The target was glutathione transferase from Acrobeloides nanus.

Target sequence: MMPKCNYFWVSGAIRLVAKTLKKKALCDMYSLQIQDHFNAIRPWIDVKVFGIEGLEEKFNEVFIPEITEKFAPVFEKVLEKNPSGYLVGETLTWVDFHLADFTDKCITCGKEDIFENFPKLVAHRDKILSLPNLQEYLKSRPDYAI

Starting binder sequence: EDDRRRRRKQLYYYLYMQSLIRILELIKAFLGDDAEDIAEVLPHLLFIFMADLGPDDDDDEAERFIRLFRRFIQ

Modelled complex:
Amino acid sequence: MMPKCNYFWVSGAIRLVAKTLKKKALCDMYSLQIQDHFNAIRPWIDVKVFGIEGLEEKFNEVFIPEITEKFAPVFEKVLEKNPSGYLVGETLTWVDFHLADFTDKCITCGKEDIFENFPKLVAHRDKILSLPNLQEYLKSRPDYAI
Amino acid sequence: EDDRRRRRKQLYYYLYMQSLIRILELIKAFLGDDAEDIAEVLPHLLFIFMADLGPDDDDDEAERFIRLFRRFIQ
């Protein structure tokens, strides 16, 4: 029996990896973009996590503009153009977890209603974090700083 | 001044590690124990998070990421 050799044919695509070169490149591109936004908000992360003075200033001048004027409009538009509700293609891919996690961080560590004008982004986060296989982990996961 | 800069740099790497671990734990929770599915995803995420460390600027920090990655996949 060759069950692991046959997974390519049965799954059609390893469950979280996009099937075409273009879609694989889009996953990498979106993930790099999300990471760029994470890096751009580092001045706010610094004061928030390490208790440095200037939290309100960095929140208003770094975090809010980066998330609401750069991150959210880009990804909201991508999600608006994809009827599946996933970031790339018609199936769940690994980059959906990256986006949902980053979106969730902005809500839970930043501002609960930060995406009130970006309903697709909120719906995406809710869709991914509601996946049945995640529920036991989400109930018990560590309390990360950010 | 040098101690403050070094401490901030170490704390940034700690925050990157947490961010990577959060995403990997979500993916692992979804996939379960299927190591083949994990193996196909991990290079993408590792590459993206390692891109911020620079090629050789902090060899100790990069080695720490790689060691933690190996422990995560066993």
């Amino acid at each position: 029996m060759m069950p692991k050799c046959n997974y390519f044919w049965v799954s059609g695509a390893i469950r979280l990896v996009a099937k075409t070169l273009k879609k694989k490149a889009l996953c990498d591109m979106y993930s790099l973009q999300i990471q760029d936004h994470f890096n751009a908000i580092r001045p706010w992360i610094d004061v928030k996590v390490f208790g440095i003075e200037g939290l309100e200033e960095k929140f208003n001048e770094v975090f809010i503009p980066e998330i609401t004027e750069k991150f959210a409009p880009v990804f909201e538009k991508v999600l608006e153009k994809n009827p599946s509700g996933y970031l790339v293609g018609e199936t769940l891919t690994w980059v959906d977890f990256h986006l949902a996690d980053f979106t969730d961080k902005c809500i839970t560590c930043g501002k609960e209603d930060i995406f009130e004008n970006f309903p697709k982004l909120v719906a995406h986060r809710d869709k991914i974090l509601s996946l049945p296989n995640l529920q036991e982990y989400l109930k018990s996961r560590p309390d990360y700083a950010i | 001044e040098d101690d403050r800069r070094r401490r901030r740099k170490q704390l940034y790497y700690y925050l990157y590690m947490q961010s990577l671990i959060r995403i990997l734990e979500l993916i692992k929770a979804f996939l379960g124990d299927d190591a083949e599915d994990i193996a196909e995803v991990l290079p993408h995420l590792l590459f993206i998070f390692m891109a911020d460390l620079g090629p050789d600027d902090d060899d100790d920090e990069a080695e720490r990421f790689i060691r933690l990655f190996r422990r995560f996949i066993q």

Every structure and binding outcome here was predicted by computation, and none was measured at the bench.

The first trial made the replacement Glu36Asp in the binder's second helix, and the target was predicted to be held about as tightly as before. Glu36 had only grazed the target's Ile14, and the shorter aspartate found no lasting partner, so there was probably little to lose. The starting sequence remained the working design.

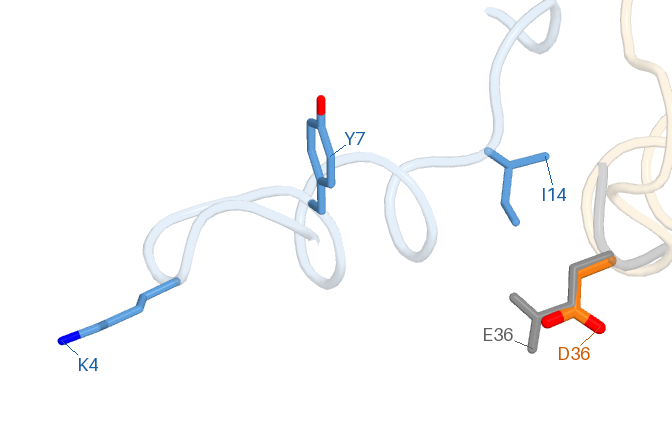
Glu36Asp near the target's Lys4, Tyr7 and Ile14, with the old side chain in gray, the new one in orange and target residues in blue. The close-ups each come from a single predicted structure, whose polar contacts are dashed; the description keeps to bonds found in a majority of the models.

For Asp52Glu, also in the second helix, predicted binding was essentially unchanged. Asp52 had hydrogen-bonded to the target's Gln35 and Asn39. The longer glutamate gave up those bonds and lay near the like charge of the target's Asp36, while the binder's Tyr16 gained contact with target Gln35. The aspartate's bonds were apparently dispensable, but the replacement was not kept.

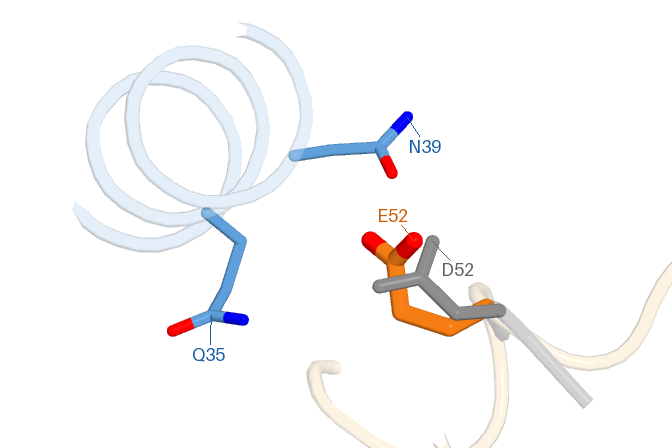
Asp52Glu with the target's Gln35 and Asn39.

The variant carrying Ile27Phe and Phe30Ile, both in the first helix, performed worse than the working design in the prediction. Ile27 had rested against the target's Trp94 and Phe97, and Phe30 among its Leu16, Leu92, Phe97 and Leu131. The variant could not be placed on the target with confidence. Rearranging the bulk may have spoiled the fit to this hydrophobic patch, though neither replacement could be blamed alone. Both were dropped.

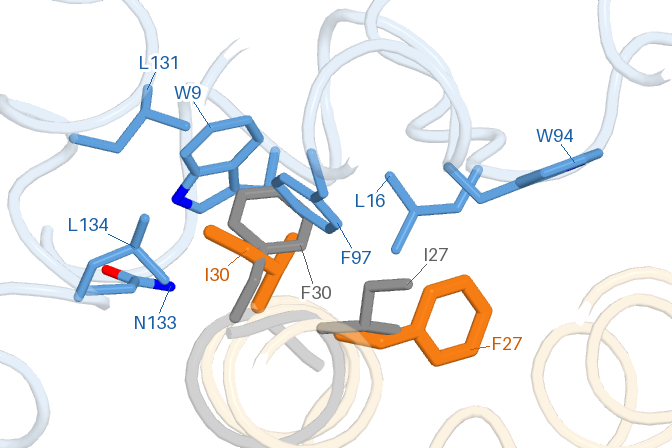
Ile27Phe and Phe30Ile with target residues including Leu16, Trp94, Phe97 and Leu131.

A binder with His44Trp and Asp52Gly in the second helix was predicted to be comparable to the working design. Tryptophan, which also has a ring NH, preserved the histidine's hydrogen bond to target Asp28 and its contact with target Trp94. Glycine, lacking a side chain, bonded to target Asn39 through its backbone. These substitute contacts may explain the tie, and neither replacement was retained.

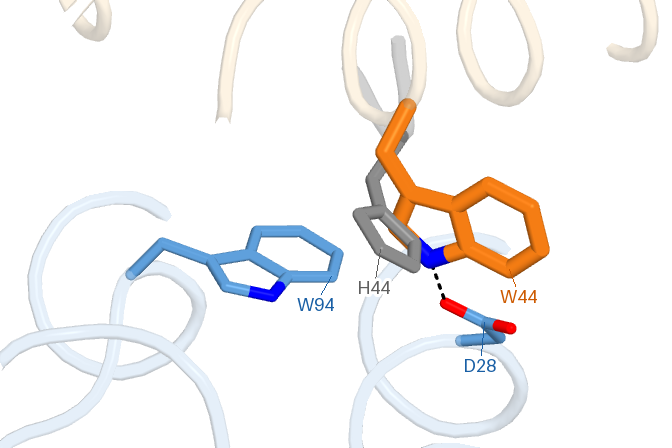
His44Trp with the target's Asp28 and Trp94.

Tried alone, Ile27Tyr was predicted to bind less well than the working design. Isoleucine had fitted against the target's Trp94 and Phe97, whereas the tyrosine variant had no reliable modelled position on the target. The larger ring may have been hard to accommodate in this particular binder, but there were no new contacts to check that against. Isoleucine stayed.

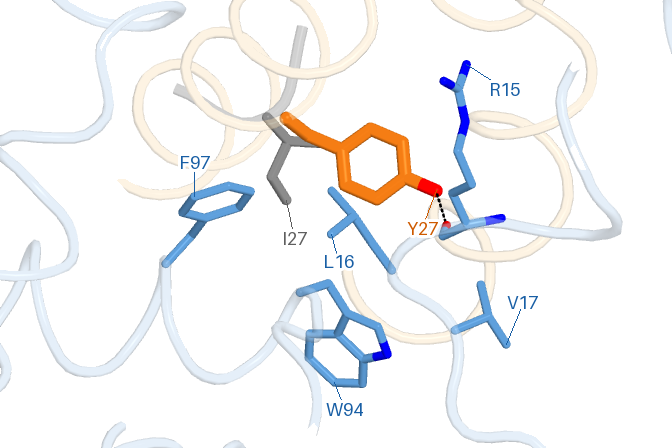
Ile27Tyr with the target's Arg15, Leu16, Val17, Trp94 and Phe97.

Tyr12Phe, in the first helix, pushed predicted binding upward. Tyr12 had lain against the target's Arg42 and Asp46, hydrogen-bonding to the latter. Without the hydroxyl, the ring still touched Arg42 but now met the target's Phe38 and Ile45, suggesting that this spot favored nonpolar packing over the hydrogen bond. Nearby, the binder's Leu15 gained contact with target Ile146, and its Ser19 switched hydrogen-bond partners from target Lys105 to Gln35. This variant became the working design.

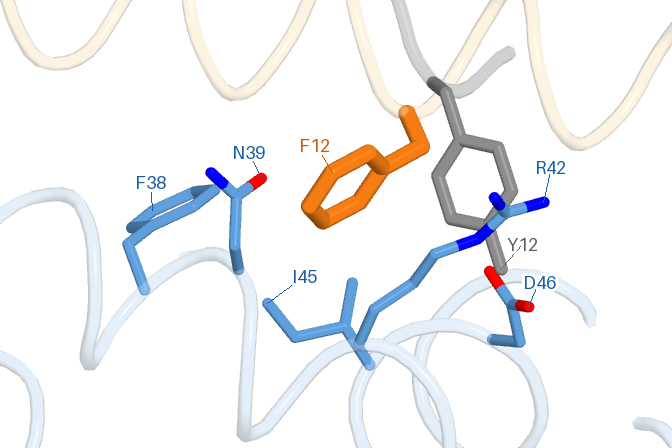
Tyr12Phe with the target's Phe38, Asn39, Arg42, Ile45 and Asp46.

With Gln18Arg and Leu20Gln in the first helix, the target was expected to be held more weakly. Arginine lay against target Tyr144 just as glutamine had. At position 20, leucine's packing against target Gln35 gave way to a hydrogen bond, and the binder's Ser19 lost its own bond to that residue. Trading nonpolar contact for a polar group may have been costly, but the replacements were not tested separately. Both were discarded.

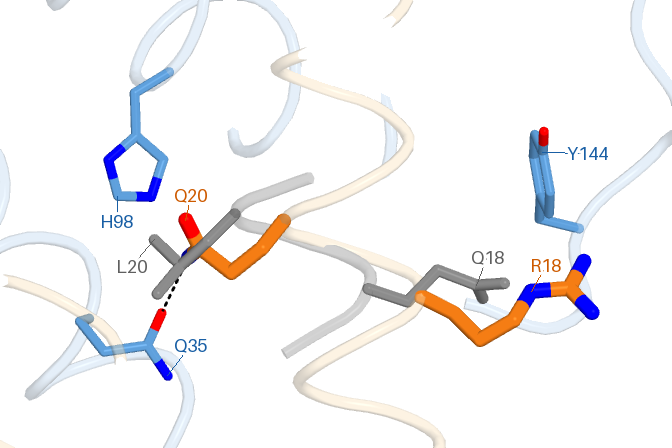
Gln18Arg and Leu20Gln with the target's Gln35, His98 and Tyr144.

For Ile23Val in the first helix together with Asp52Gln in the second, the prediction was improved binding. Ile23 had touched target His98, and the smaller valine touched target Phe97 as well. Gln52 kept the aspartate's hydrogen bond to target Asn39 without carrying a negative charge near target Asp36. A closer fit, the lost charge or both could have helped, and the pair entered the working design together.

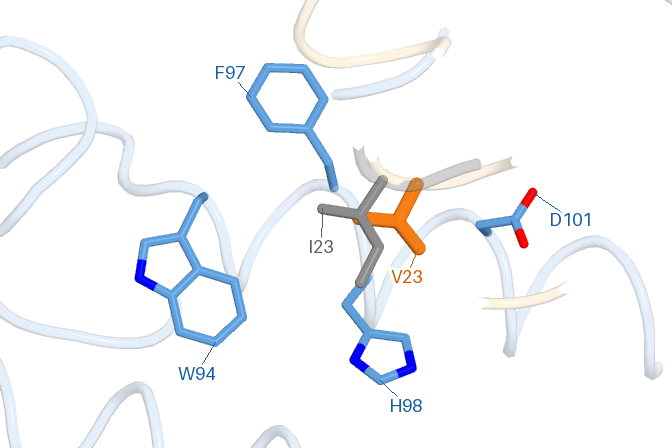
Ile23Val with the target's Trp94, Phe97, His98 and Asp101.

The variant with Arg8Glu in the first helix and Ile38Val in the second performed on par with the working design in the model. Arg8 had leaned on target Phe50, while glutamate merely brushed target Arg42. Neither residue at binder position 38 made lasting contact with the target. Both positions seemed peripheral, and the pair was left out.

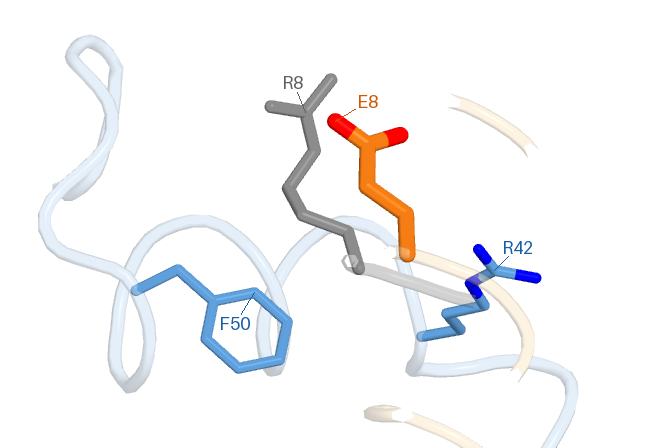
Arg8Glu with the target's Arg42 and Phe50.

A binder with Val41Gly, in the second helix, was predicted to be far weaker than the working design. Val41 had pressed against target Trp94, and glycine had no stable contact with the target. Glycine both removes a hydrophobic side chain and tends to destabilize helices, and either effect could have contributed. Valine was retained.

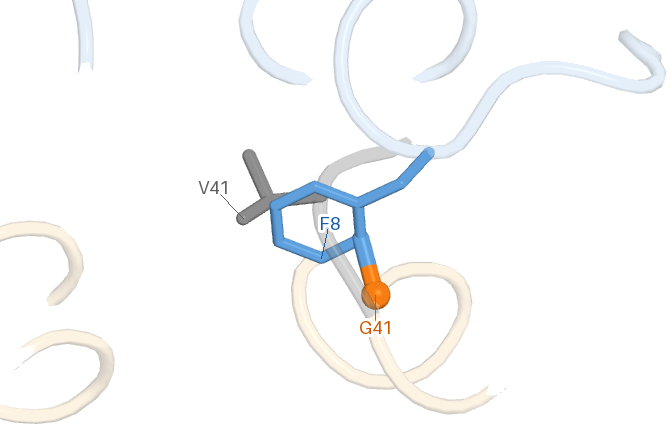
Val41Gly near the target's Phe8, with the old binder superimposed on the new pose.

Ile27Tyr was tried again, now alongside Phe12, Val23 and Gln52, and its predicted binding roughly matched the working design's. Isoleucine had touched the target's Leu16, Trp94 and Phe97, and tyrosine kept Leu16 and Phe97 but lost Trp94. The contrast with the earlier trial suggested that tolerance for this ring depended on the rest of the binder. With no advantage predicted, it was not adopted.

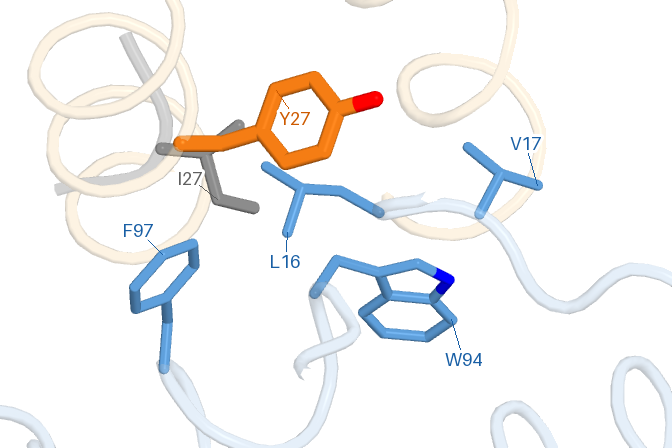
Ile27Tyr with the target's Leu16, Val17, Trp94 and Phe97.

Ile48Asn, in the second helix, pushed predicted binding downward. Ile48 had nestled against the target's Ser31, Leu32 and Gln35. Asparagine still touched Leu32 and Gln35 and hydrogen-bonded to the side chain and backbone of Ser31. A polar group must shed water to enter an interface, and the new bonds probably did not repay that cost and the loss of hydrophobic surface. The working design kept isoleucine.

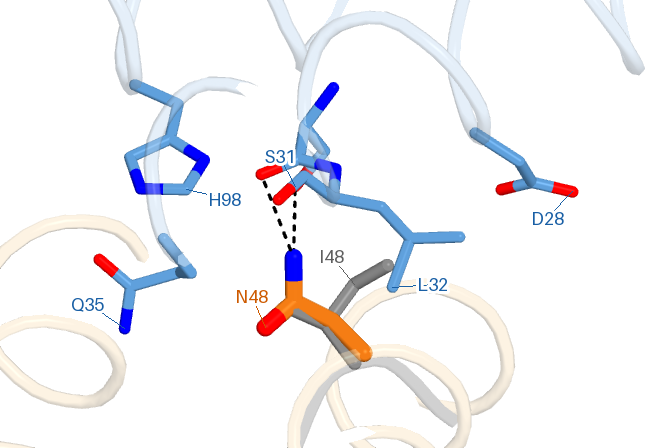
Ile48Asn with the target's Asp28, Ser31, Leu32, Gln35 and His98.

With Leu53Phe, in the loop after the second helix, the target was predicted to be held far more tightly. Neither leucine nor phenylalanine made sustained contact with the target, and the only contact gained was between the binder's Ile48 and target Asp28. That hardly explained so large a change, though the ring may have improved the binder's internal packing. Phe53 joined the working design.

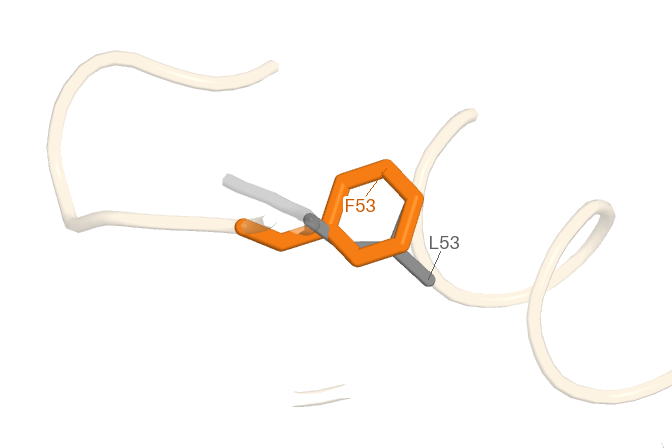
Leu53Phe, with no target residue close enough to be drawn.

For Tyr13Ala, in the first helix, predicted binding fell sharply. Neither side chain had a lasting target partner, and the binder's Glu25 even gained hydrogen bonds to the target's Tyr137 and Tyr144. The contacts did not account for the loss, so perhaps the tyrosine had supported the binder's own fold. It was left in place.

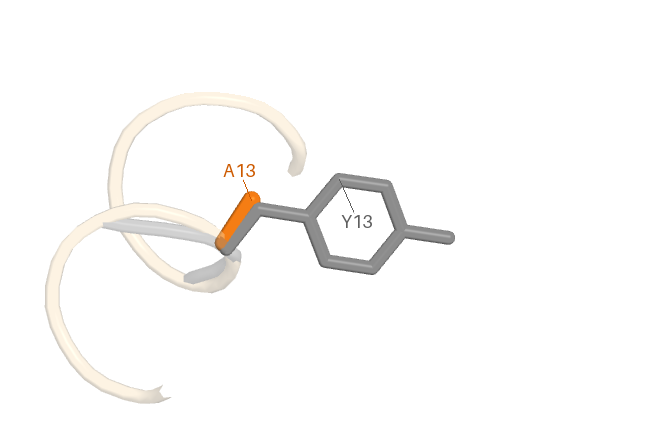
Tyr13Ala, with no target residue near enough to show.

The variant with Arg22His and Ala29Ser, both in the first helix, performed about as well as the working design in the prediction. Arg22 had formed a salt bridge with target Asp101 and a hydrogen bond to the backbone of target Ile146, but sat near the like charge of target Arg141. Histidine gave up these interactions and hydrogen-bonded to target Lys105. Ser29 kept alanine's contact with target Tyr137 and added a bond to the backbone of target Asn133. Gains and losses may have cancelled, and the pair was not carried forward.

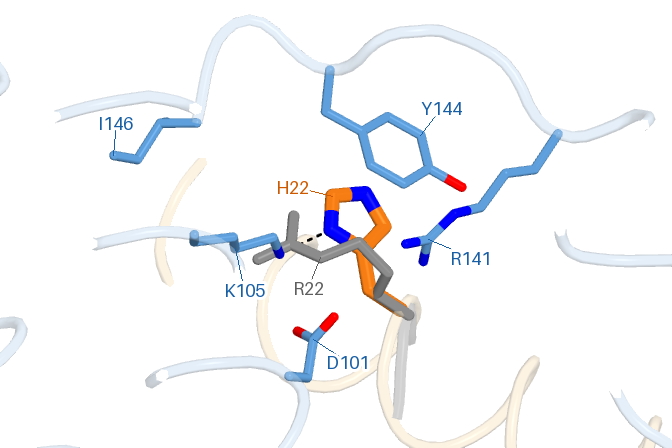
Arg22His with the target's Asp101, Lys105, Arg141, Tyr144 and Ile146.

A binder with Phe49Trp, in the second helix, was predicted to be much weaker than the working design. Phe49 had no persistent target contact at this stage, and neither did tryptophan. Binder Glu25 again gained bonds to the target's Tyr137 and Tyr144, which did not explain the decline. The larger ring may have crowded the binder's interior, and the replacement was dropped.

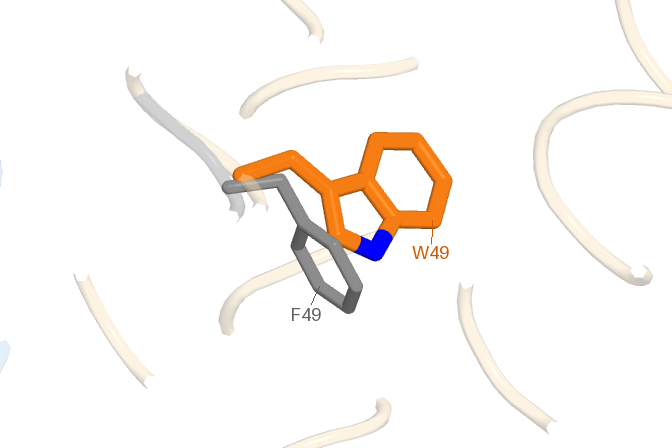
Phe49Trp, with no target residue within drawing distance.

The best design overall carried Tyr12Phe, Ile23Val, Asp52Gln and Leu53Phe. It had a confidently modelled interface and was predicted to bind far better than the starting binder.

Final binder sequence: EDDRRRRRKQLFYYLYMQSLIRVLELIKAFLGDDAEDIAEVLPHLLFIFMAQFGPDDDDDEAERFIRLFRRFIQ

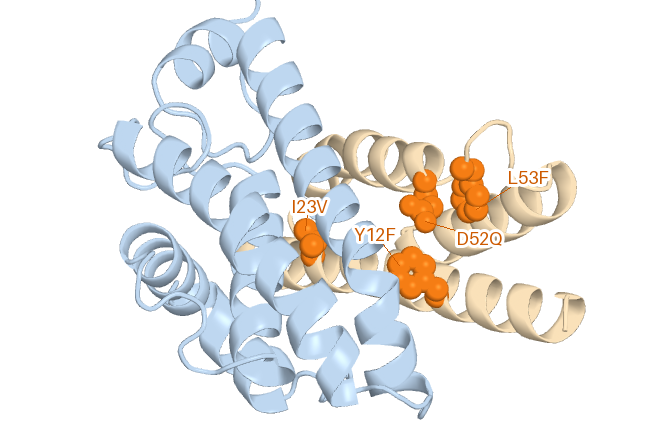
The whole final complex, with the target in pale blue, the binder in pale orange and side chains that differ from the start as orange spheres.

For this target, the predictions favored a largely hydrophobic face spread over two binder helices. On the first, they favored phenylalanine at position 12 against the target's Phe38 and Ile45. They also favored nonpolar side chains, Val23, Ile27 and Phe30, around target Phe97, although Val23 and Phe30 were never isolated in a trial. On the second helix, they favored the aliphatic Val41 against target Trp94 and Ile48 against target Leu32.

Polar positions appeared more forgiving. Histidine or tryptophan at binder position 44 could bond to target Asp28, and the Arg22 salt bridge to target Asp101 was dispensable in the paired trial. Position 52 tolerated several residues, with neutral glutamine present in the best design. Away from direct contact, the predictions strongly favored Tyr13 over alanine, Phe49 over tryptophan and Phe53 over leucine, possibly for the sake of the binder's fold.

The predictions argued against glycine at position 41, asparagine at position 48 and the pairing of Arg18 with Gln20, and an aromatic ring at position 27 was at best neutral. Above all, they did not favor giving up hydrophobic packing merely to gain hydrogen bonds.